Designing a minibinder against a poly-beta-hydroxybutyrate-responsive repressor

The target, a poly-beta-hydroxybutyrate-responsive repressor from the Terrabacteria group, has this sequence: MAEKDDKDKKAREEELREKAGKANARPKNWMVPFLLLCLREWNSYGYELMERMTAFGFGAMNPGTLYRVLRQMERDGMVSSRWETSGDGPARRVYSITDVGEAYLRFWADSLEQYRRMTDTFFRLYTGRSPEREEE

The starting binder, 78 residues long, has this one: MFEELAELLFKRINKTEDEELKKALVQYKRALKSLNLSDEDIEELIEVIKDADDDDELLEEALFKIEFIINKYESDSD

Predicted complex (target, then binder):
């Protein structure tokens, strides 16, 4: 009886955790900014970009999904691409950020900064602490 | 099964007019020949090439997917 009630409460808490997680996170909306960040540092090809995106926590995505996002970014003018066939290995499609991509990334960063301030306020109210705190 | 993939690539190379895309196809065919591809990967590659039709954009998507298979095998063999 008591064990069953604890099991039901735990299951309900798991449902609430999943619901809250979905409301907070929209990883699909963040793919474009993070791809631009990668390409801002170095020109890259698809395999390299996939590895970095996985390391950022976007999970395993198939190459087709990544290609279609990069293709749309290219159609929107945010990136450019070219074949690099001069090396000893197989050809590579190399992607580069454009001035349009840089501008888009700056607008995203401005929006994220506002969001960060709201998050700081929430955290301070919820826990009574600031992320920047140095307590004595 | 690799022989079917090699024939498809050879035909597609001969149909491709874009010089850089043709070079890429030739290099991918050479790289794939040097690998010990599983039957499952060969079947996937055949499907990917067939799905590209005569459309160069679809072919670029196919080569993007092939790149991942090549890198998977080259990192294991090295």
């Amino acid at each position: 009886m008591a064990e069953k009630d604890d099991k039901d409460k735990k299951a309900r808490e798991e449902e609430l955790r999943e619901k809250a997680g979905k409301a907070n996170a929209r990883p699909k909306n963040w793919m474009v900014p993070f791809l631009l960040l990668c390409l801002r540092e170095w020109n890259s090809y698809g395999y390299e970009l996939m590895e970095r995106m996985t390391a950022f926590g976007f999970g395993a995505m198939n190459p087709g999904t990544l290609y279609r996002v990069l293709r749309q970014m290219e159609r929107d003018g945010m990136v450019s691409s070219r074949w690099e066939t001069s090396g000893d290995g197989p050809a590579r499609r190399v992607y580069s950020i454009t001035d349009v991509g840089e501008a888009y990334l700056r607008f995203w960063a401005d929006s994220l900064e506002q969001y960060r301030r709201m998050t700081d306020t929430f955290f301070r109210l919820y826990t009574g602490r600031s992320p920047e705190r140095e307590e004595e | 099964m690799f022989e079917e993939l090699a024939e498809l690539l050879f035909k597609r190379i001969n149909k491709t007019e874009d010089e850089e895309l043709k070079k890429a196809l030739v290099q991918y065919k050479r790289a794939l020949k040097s690998l010990n591809l599983s039957d499952e990967d060969i079947e996937e590659l055949i499907e990917v090439i067939k799905d590209a039709d005569d459309d160069d954009e679809l072919l670029e998507e196919a080569l993007f997917k092939i790149e991942f298979i090549i890198n998977k095998y080259e990192s294991d063999s090295d």

On the target, Gly46, Tyr47, Met50, Pro63, Leu66, Tyr67, Leu70 and Tyr95 form a largely nonpolar patch, flanked by Arg68, Arg71 and Arg75. Nearby are strand residues Trp83, Arg92 and Arg93, and a loop carrying Thr85, Pro90 and Ala91. The binder's second helix lies along Trp83 and the loop, while its fourth covers the patch.

All structures and binding changes here are computational predictions, not observations. Each mutant is made from, and compared with, the best design so far, called the incumbent.

A binder with tyrosine in place of Gln27 and tryptophan in place of Glu67 is predicted to bind far less avidly than the incumbent. Gln27 normally hydrogen-bonds to the target backbone at Thr85 and Ala91, and Glu67 to that of Tyr47. The mutant cannot be placed reliably, so we can only suspect that the bulky rings disrupt these bonds.

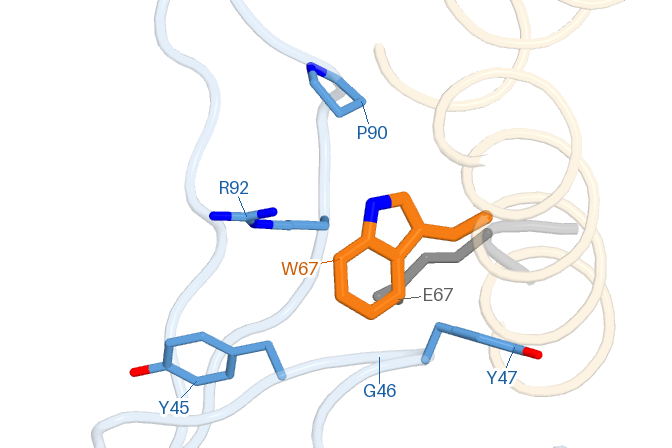
Tryptophan in place of binder Glu67, with the old side chain gray, the new one orange, and target residues including Tyr45, Tyr47 and Arg92 blue. Here and below, any dashes link polar atoms that lie close in one sampled model; a bond that most other predictions lack is treated as absent in the text.

Assuming the binder acquires arginine in place of Leu63 and tyrosine in place of Glu67, the modelled complex will be much less stable. The arginine keeps leucine's contact with target Trp83 but sits near target Arg93, where like charges probably repel. The tyrosine trades the bond to the target's Tyr47 backbone for one to Arg92.

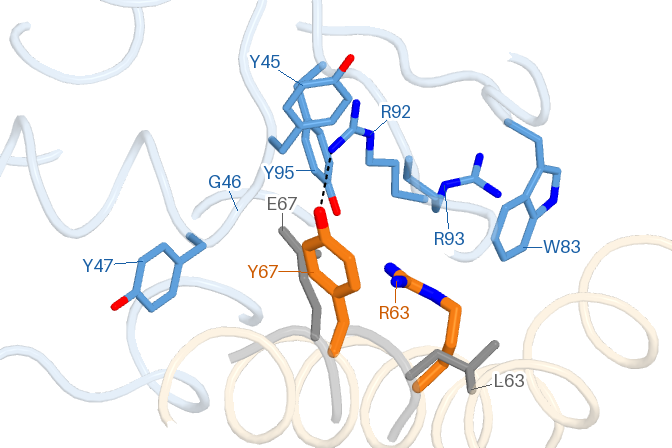
Arginine in place of binder Leu63 and tyrosine in place of Glu67, with target Tyr47, Trp83, Arg92 and Arg93.

With valine in place of Leu63 and glutamate in place of Asn71, predicted affinity falls. Valine still meets target Trp83, and glutamate adds a salt bridge to target Arg92. However, binder Gln27 and Glu67 lose backbone bonds to the target, which may outweigh the gain.

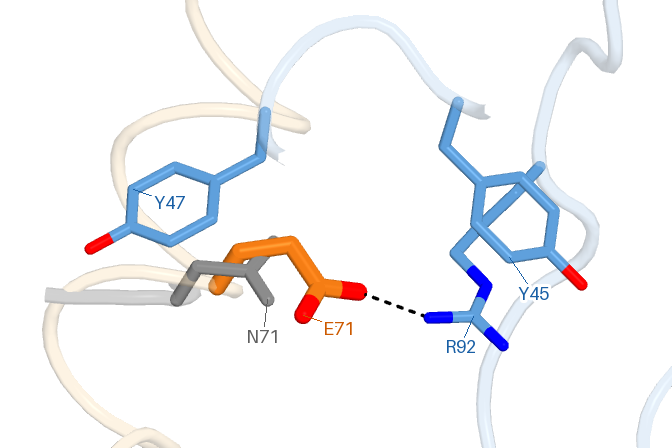
Glutamate in place of binder Asn71, with target Tyr45, Tyr47 and Arg92.

A binder with glutamate in place of Tyr28 and leucine in place of Glu57 is expected to bind about as avidly as the incumbent, which stays. Position 28 leaves target Trp83 but still bonds to the Ala91 backbone, and leucine gives up the salt bridge to target Arg71. Binder Gln27 finds new partners along the loop, perhaps compensating.

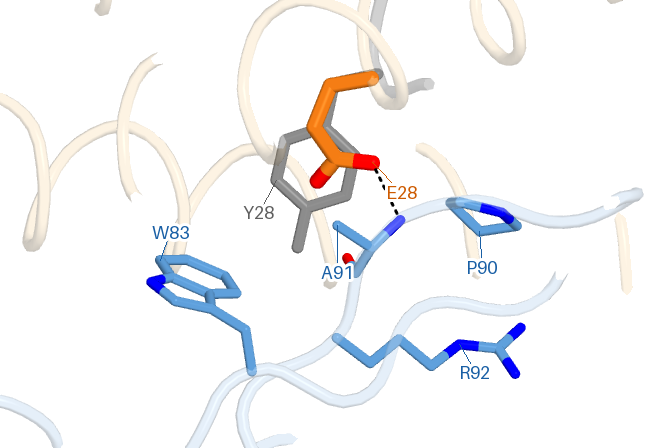
Glutamate in place of binder Tyr28, with target Trp83, Pro90 and Ala91.

Assuming the binder acquires glutamine in place of Glu61, the computed complex will be less stable. Glutamine still rests against target Tyr67 but cannot form the salt bridge to Arg68. Since the shape hardly changes, charge is the likely explanation.

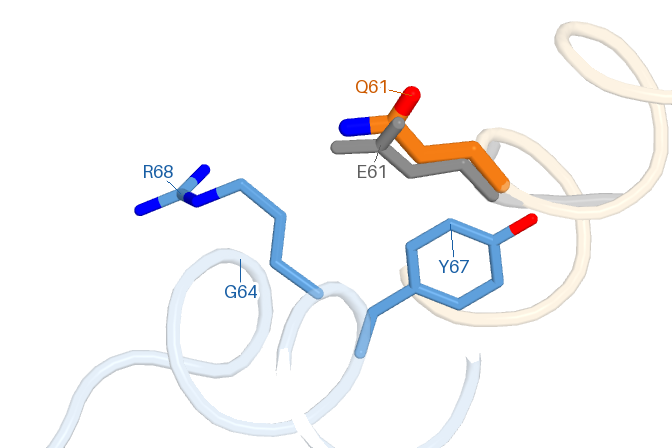
Glutamine in place of binder Glu61, with target Tyr67 and Arg68.

With isoleucine in place of Glu61 and tryptophan in place of Glu74, modelled affinity drops. Isoleucine also keeps target Tyr67 and loses Arg68, consistent with a need for charge there. The tryptophan, like the glutamate before it, only grazes the target's loop.

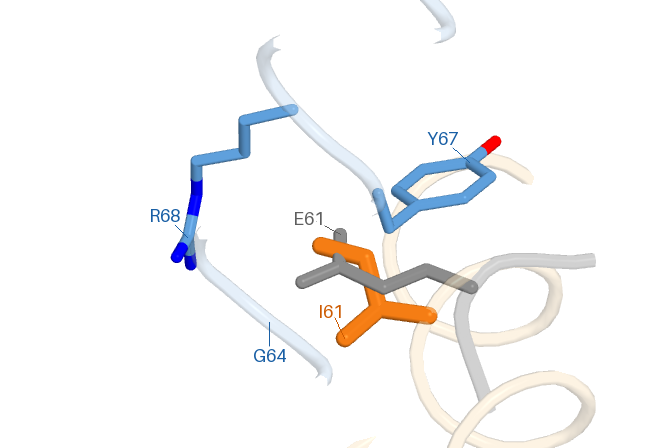
Isoleucine in place of binder Glu61, with target Tyr67 and Arg68.

A binder with asparagine in place of Leu21 and arginine in place of Ala24 is predicted to bind less avidly. Both original residues touch target Trp83. Asparagine lets go, while arginine stays and also reaches Ala91. Polar groups may suit this aromatic surface poorly, though neither mutation is isolated.

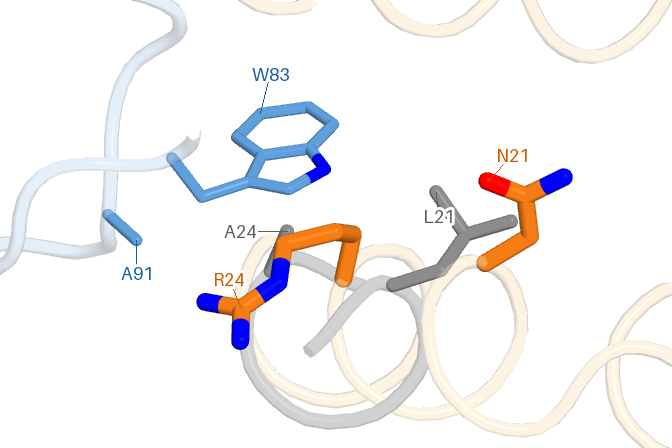
Asparagine in place of binder Leu21 and arginine in place of Ala24, with target Trp83 and Ala91.

Assuming the binder acquires tryptophan in place of Phe64, the modelled complex will be less stable. Phenylalanine nestles among target Gly46, Pro63, Leu66, Tyr67, Leu70 and Tyr95. Tryptophan keeps them all and adds a hydrogen bond to the Pro63 backbone, so the contacts do not explain the loss. The larger ring may fit less comfortably.

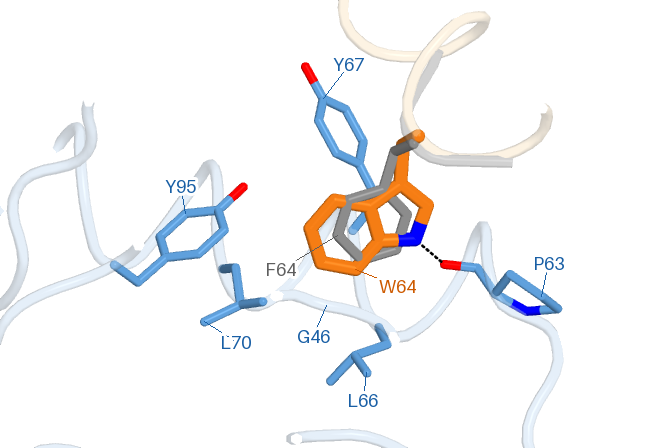
Tryptophan in place of binder Phe64, with target Pro63, Leu66, Tyr67, Leu70 and Tyr95.

With tyrosine in place of Gln27 and phenylalanine in place of Glu67, predicted affinity falls steeply. No dependable arrangement of the complex emerges. Aromatic rings again replace the binder's links to the target backbone, and again we cannot say which mutation matters more.

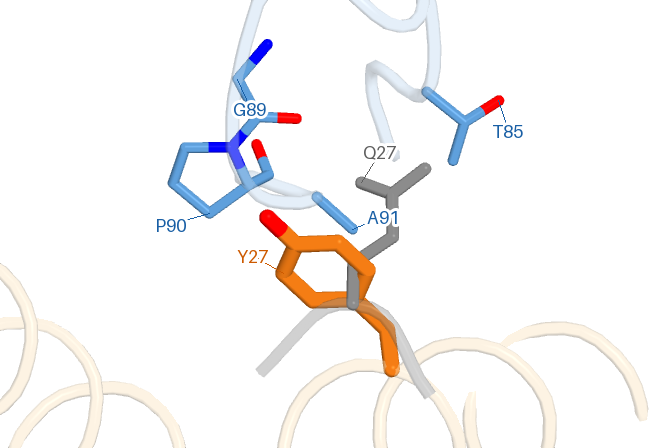
Tyrosine in place of binder Gln27, with target Thr85, Pro90 and Ala91.

A binder with tyrosine in place of both Phe64 and Phe68 is expected to bind far less avidly. The original rings cover the target's nonpolar patch, with Phe68 against Gly46, Tyr47, Met50 and Pro63. Burying an unpartnered hydroxyl is costly, but the mutant's position is too uncertain to confirm that this happens.

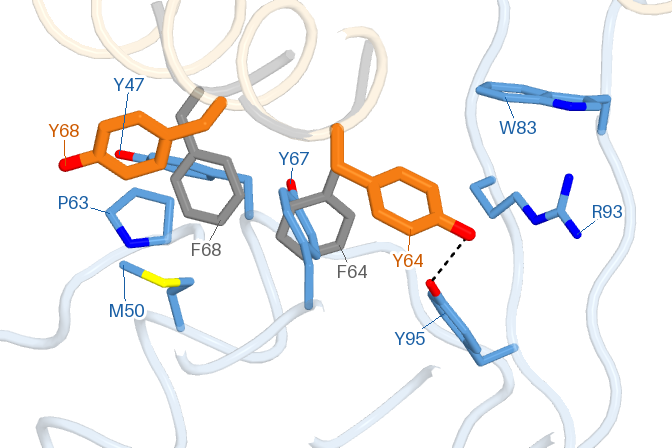
Tyrosine in place of binder Phe64 and Phe68, with target Tyr47, Met50, Pro63 and Tyr67.

Assuming the binder acquires aspartate in place of Glu57 and threonine in place of Phe64, the computed complex will be much less stable. Its structure is also unreliable. Threonine would probably leave the target's pocket underfilled, and the shorter acid might struggle to reach target Arg71.

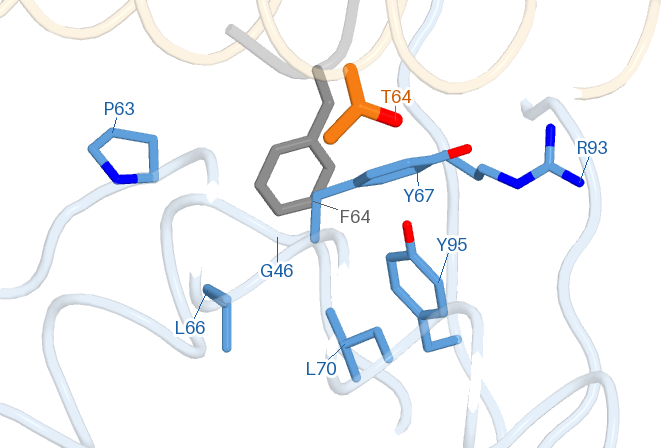
Threonine in place of binder Phe64, with target Pro63, Leu66, Tyr67, Leu70 and Tyr95.

With aspartate in place of Glu60 and tyrosine in place of Phe68, predicted affinity rises, and this mutant becomes the incumbent. Glu60 hardly engaged the target, whereas aspartate hydrogen-bonds to Tyr67 and forms a salt bridge with Arg93. The tyrosine loses target Gly46 but keeps Tyr47, Met50 and Pro63. Binder Glu67 now lies against target Arg92 and bonds to the Arg93 backbone. The mutations share the credit, but tyrosine is evidently tolerated at 68, casting suspicion on position 64 in the earlier double tyrosine mutant.

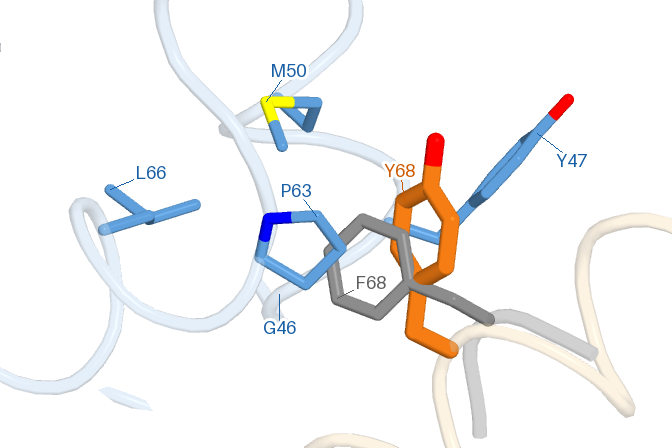
Tyrosine in place of binder Phe68, with target Gly46, Tyr47, Met50 and Pro63.

A binder with serine in place of Glu67 is predicted to bind less avidly than the new incumbent. Serine only brushes target Arg92 and loses the bond to the Arg93 backbone. Together with the aromatic mutants, this suggests that the position needs both reach and a flexible polar tip.

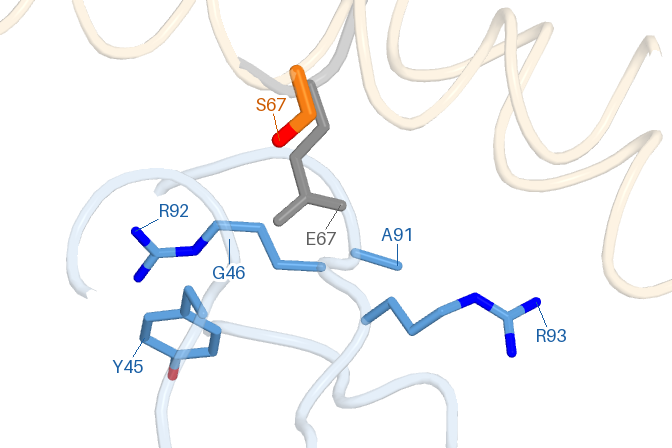
Serine in place of binder Glu67, with target Arg92 and Arg93.

Assuming the binder acquires valine in place of Ala24, the modelled complex will be more stable, and the mutation is carried forward. Valine keeps target Trp83 and extends to Ala91, while binder Gln27 regains its bond to the Thr85 backbone. Arginine reached the same residues, so valine's advantage may lie in filling the gap compactly and without charge.

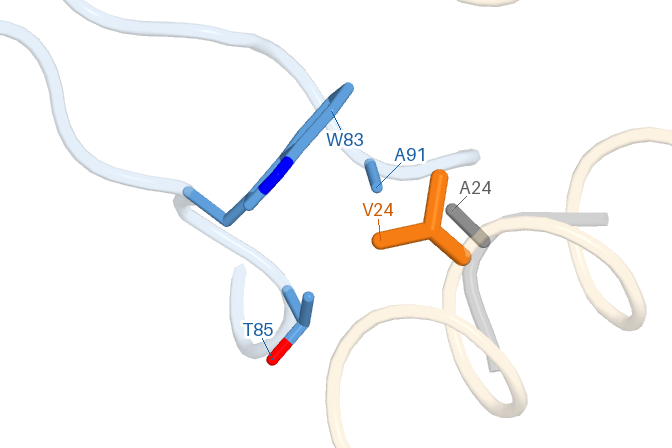
Valine in place of binder Ala24, with target Trp83, Thr85 and Ala91.

With glutamine in place of Lys65 and threonine in place of Asn71, computed affinity holds roughly steady, and the incumbent remains. Position 65 stays on the fringe near target Gly64, and threonine preserves the contact with target Tyr47.

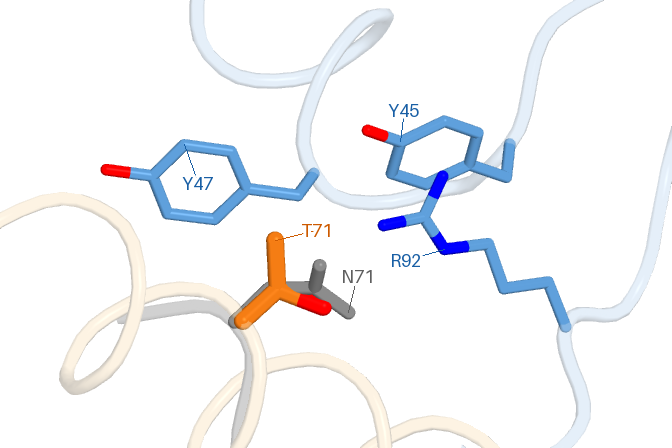
Threonine in place of binder Asn71, with target Tyr45, Tyr47 and Arg92.

A binder with glutamine in place of both Tyr28 and Lys65 is expected to bind about as avidly as the incumbent, and is not kept. Position 65 remains peripheral. Position 28 loses target Trp83 and Pro90 but retains its bond to the Ala91 backbone, as glutamate did, suggesting that the ring is dispensable.

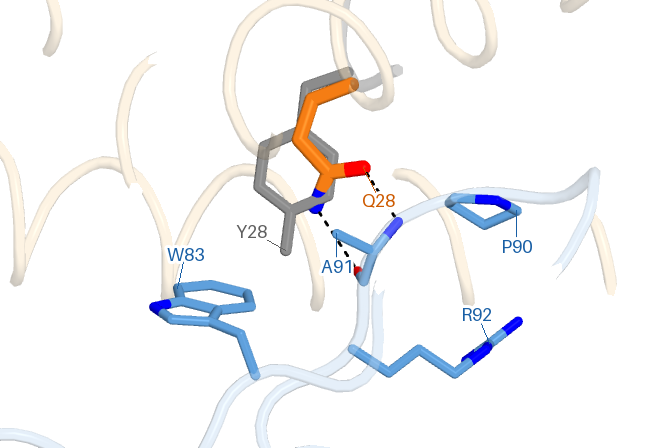
Glutamine in place of binder Tyr28, with target Trp83, Pro90 and Ala91.

Assuming the binder acquires tyrosine in place of Lys23 and glutamine in place of Glu57, the predicted complex will be less stable. Tyrosine loosens the contact with target Thr85, and glutamine forfeits the incumbent's salt bridges to Arg71 and Arg75. Yet the earlier mutant with leucine at 57 held level, so lost charge may not be the whole explanation.

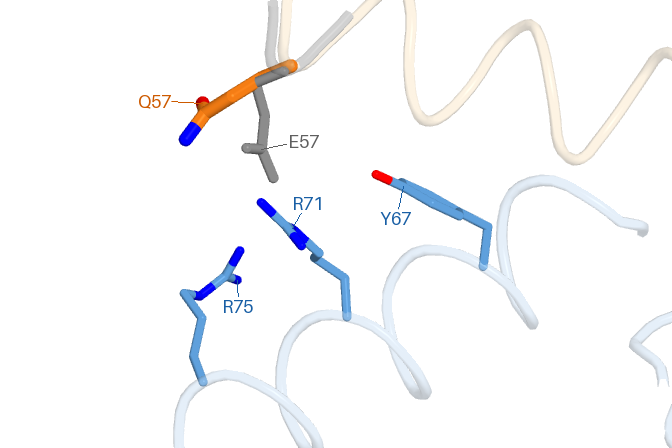
Glutamine in place of binder Glu57, with target Tyr67, Arg71 and Arg75.

The best design carries valine in place of Ala24, aspartate in place of Glu60 and tyrosine in place of Phe68, and is predicted to bind far better than the starting binder: MFEELAELLFKRINKTEDEELKKVLVQYKRALKSLNLSDEDIEELIEVIKDADDDDELLDEALFKIEYIINKYESDSD

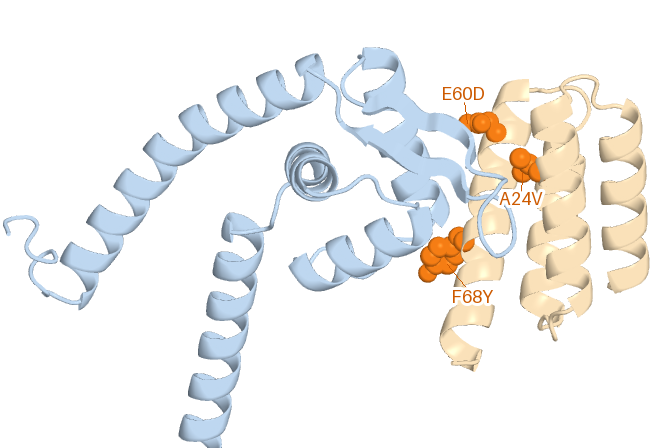
The final complex, with the target pale blue, the binder pale orange and the mutated side chains as orange spheres.

For this target, the predictions favor phenylalanine at binder position 64, in the nonpolar pocket, and an aromatic ring at 68 against target Tyr47 and Met50. They favor compact hydrophobic residues on target Trp83, namely binder Val24 and Leu63, and acids facing the target's arginines: Glu61 for Arg68, Asp60 for Arg93 and, less certainly, Glu57 for Arg71 and Arg75. Binder Gln27 and Glu67 supply hydrogen bonds to the target backbone, while positions 28, 65 and 71 appear more forgiving.

The predictions discourage resizing binder Phe64, neutralizing Glu61 or shortening Glu67 to serine. On the evidence of paired mutations only, they also discourage aromatic rings at binder positions 27 and 67, and a positive charge beside target Arg93.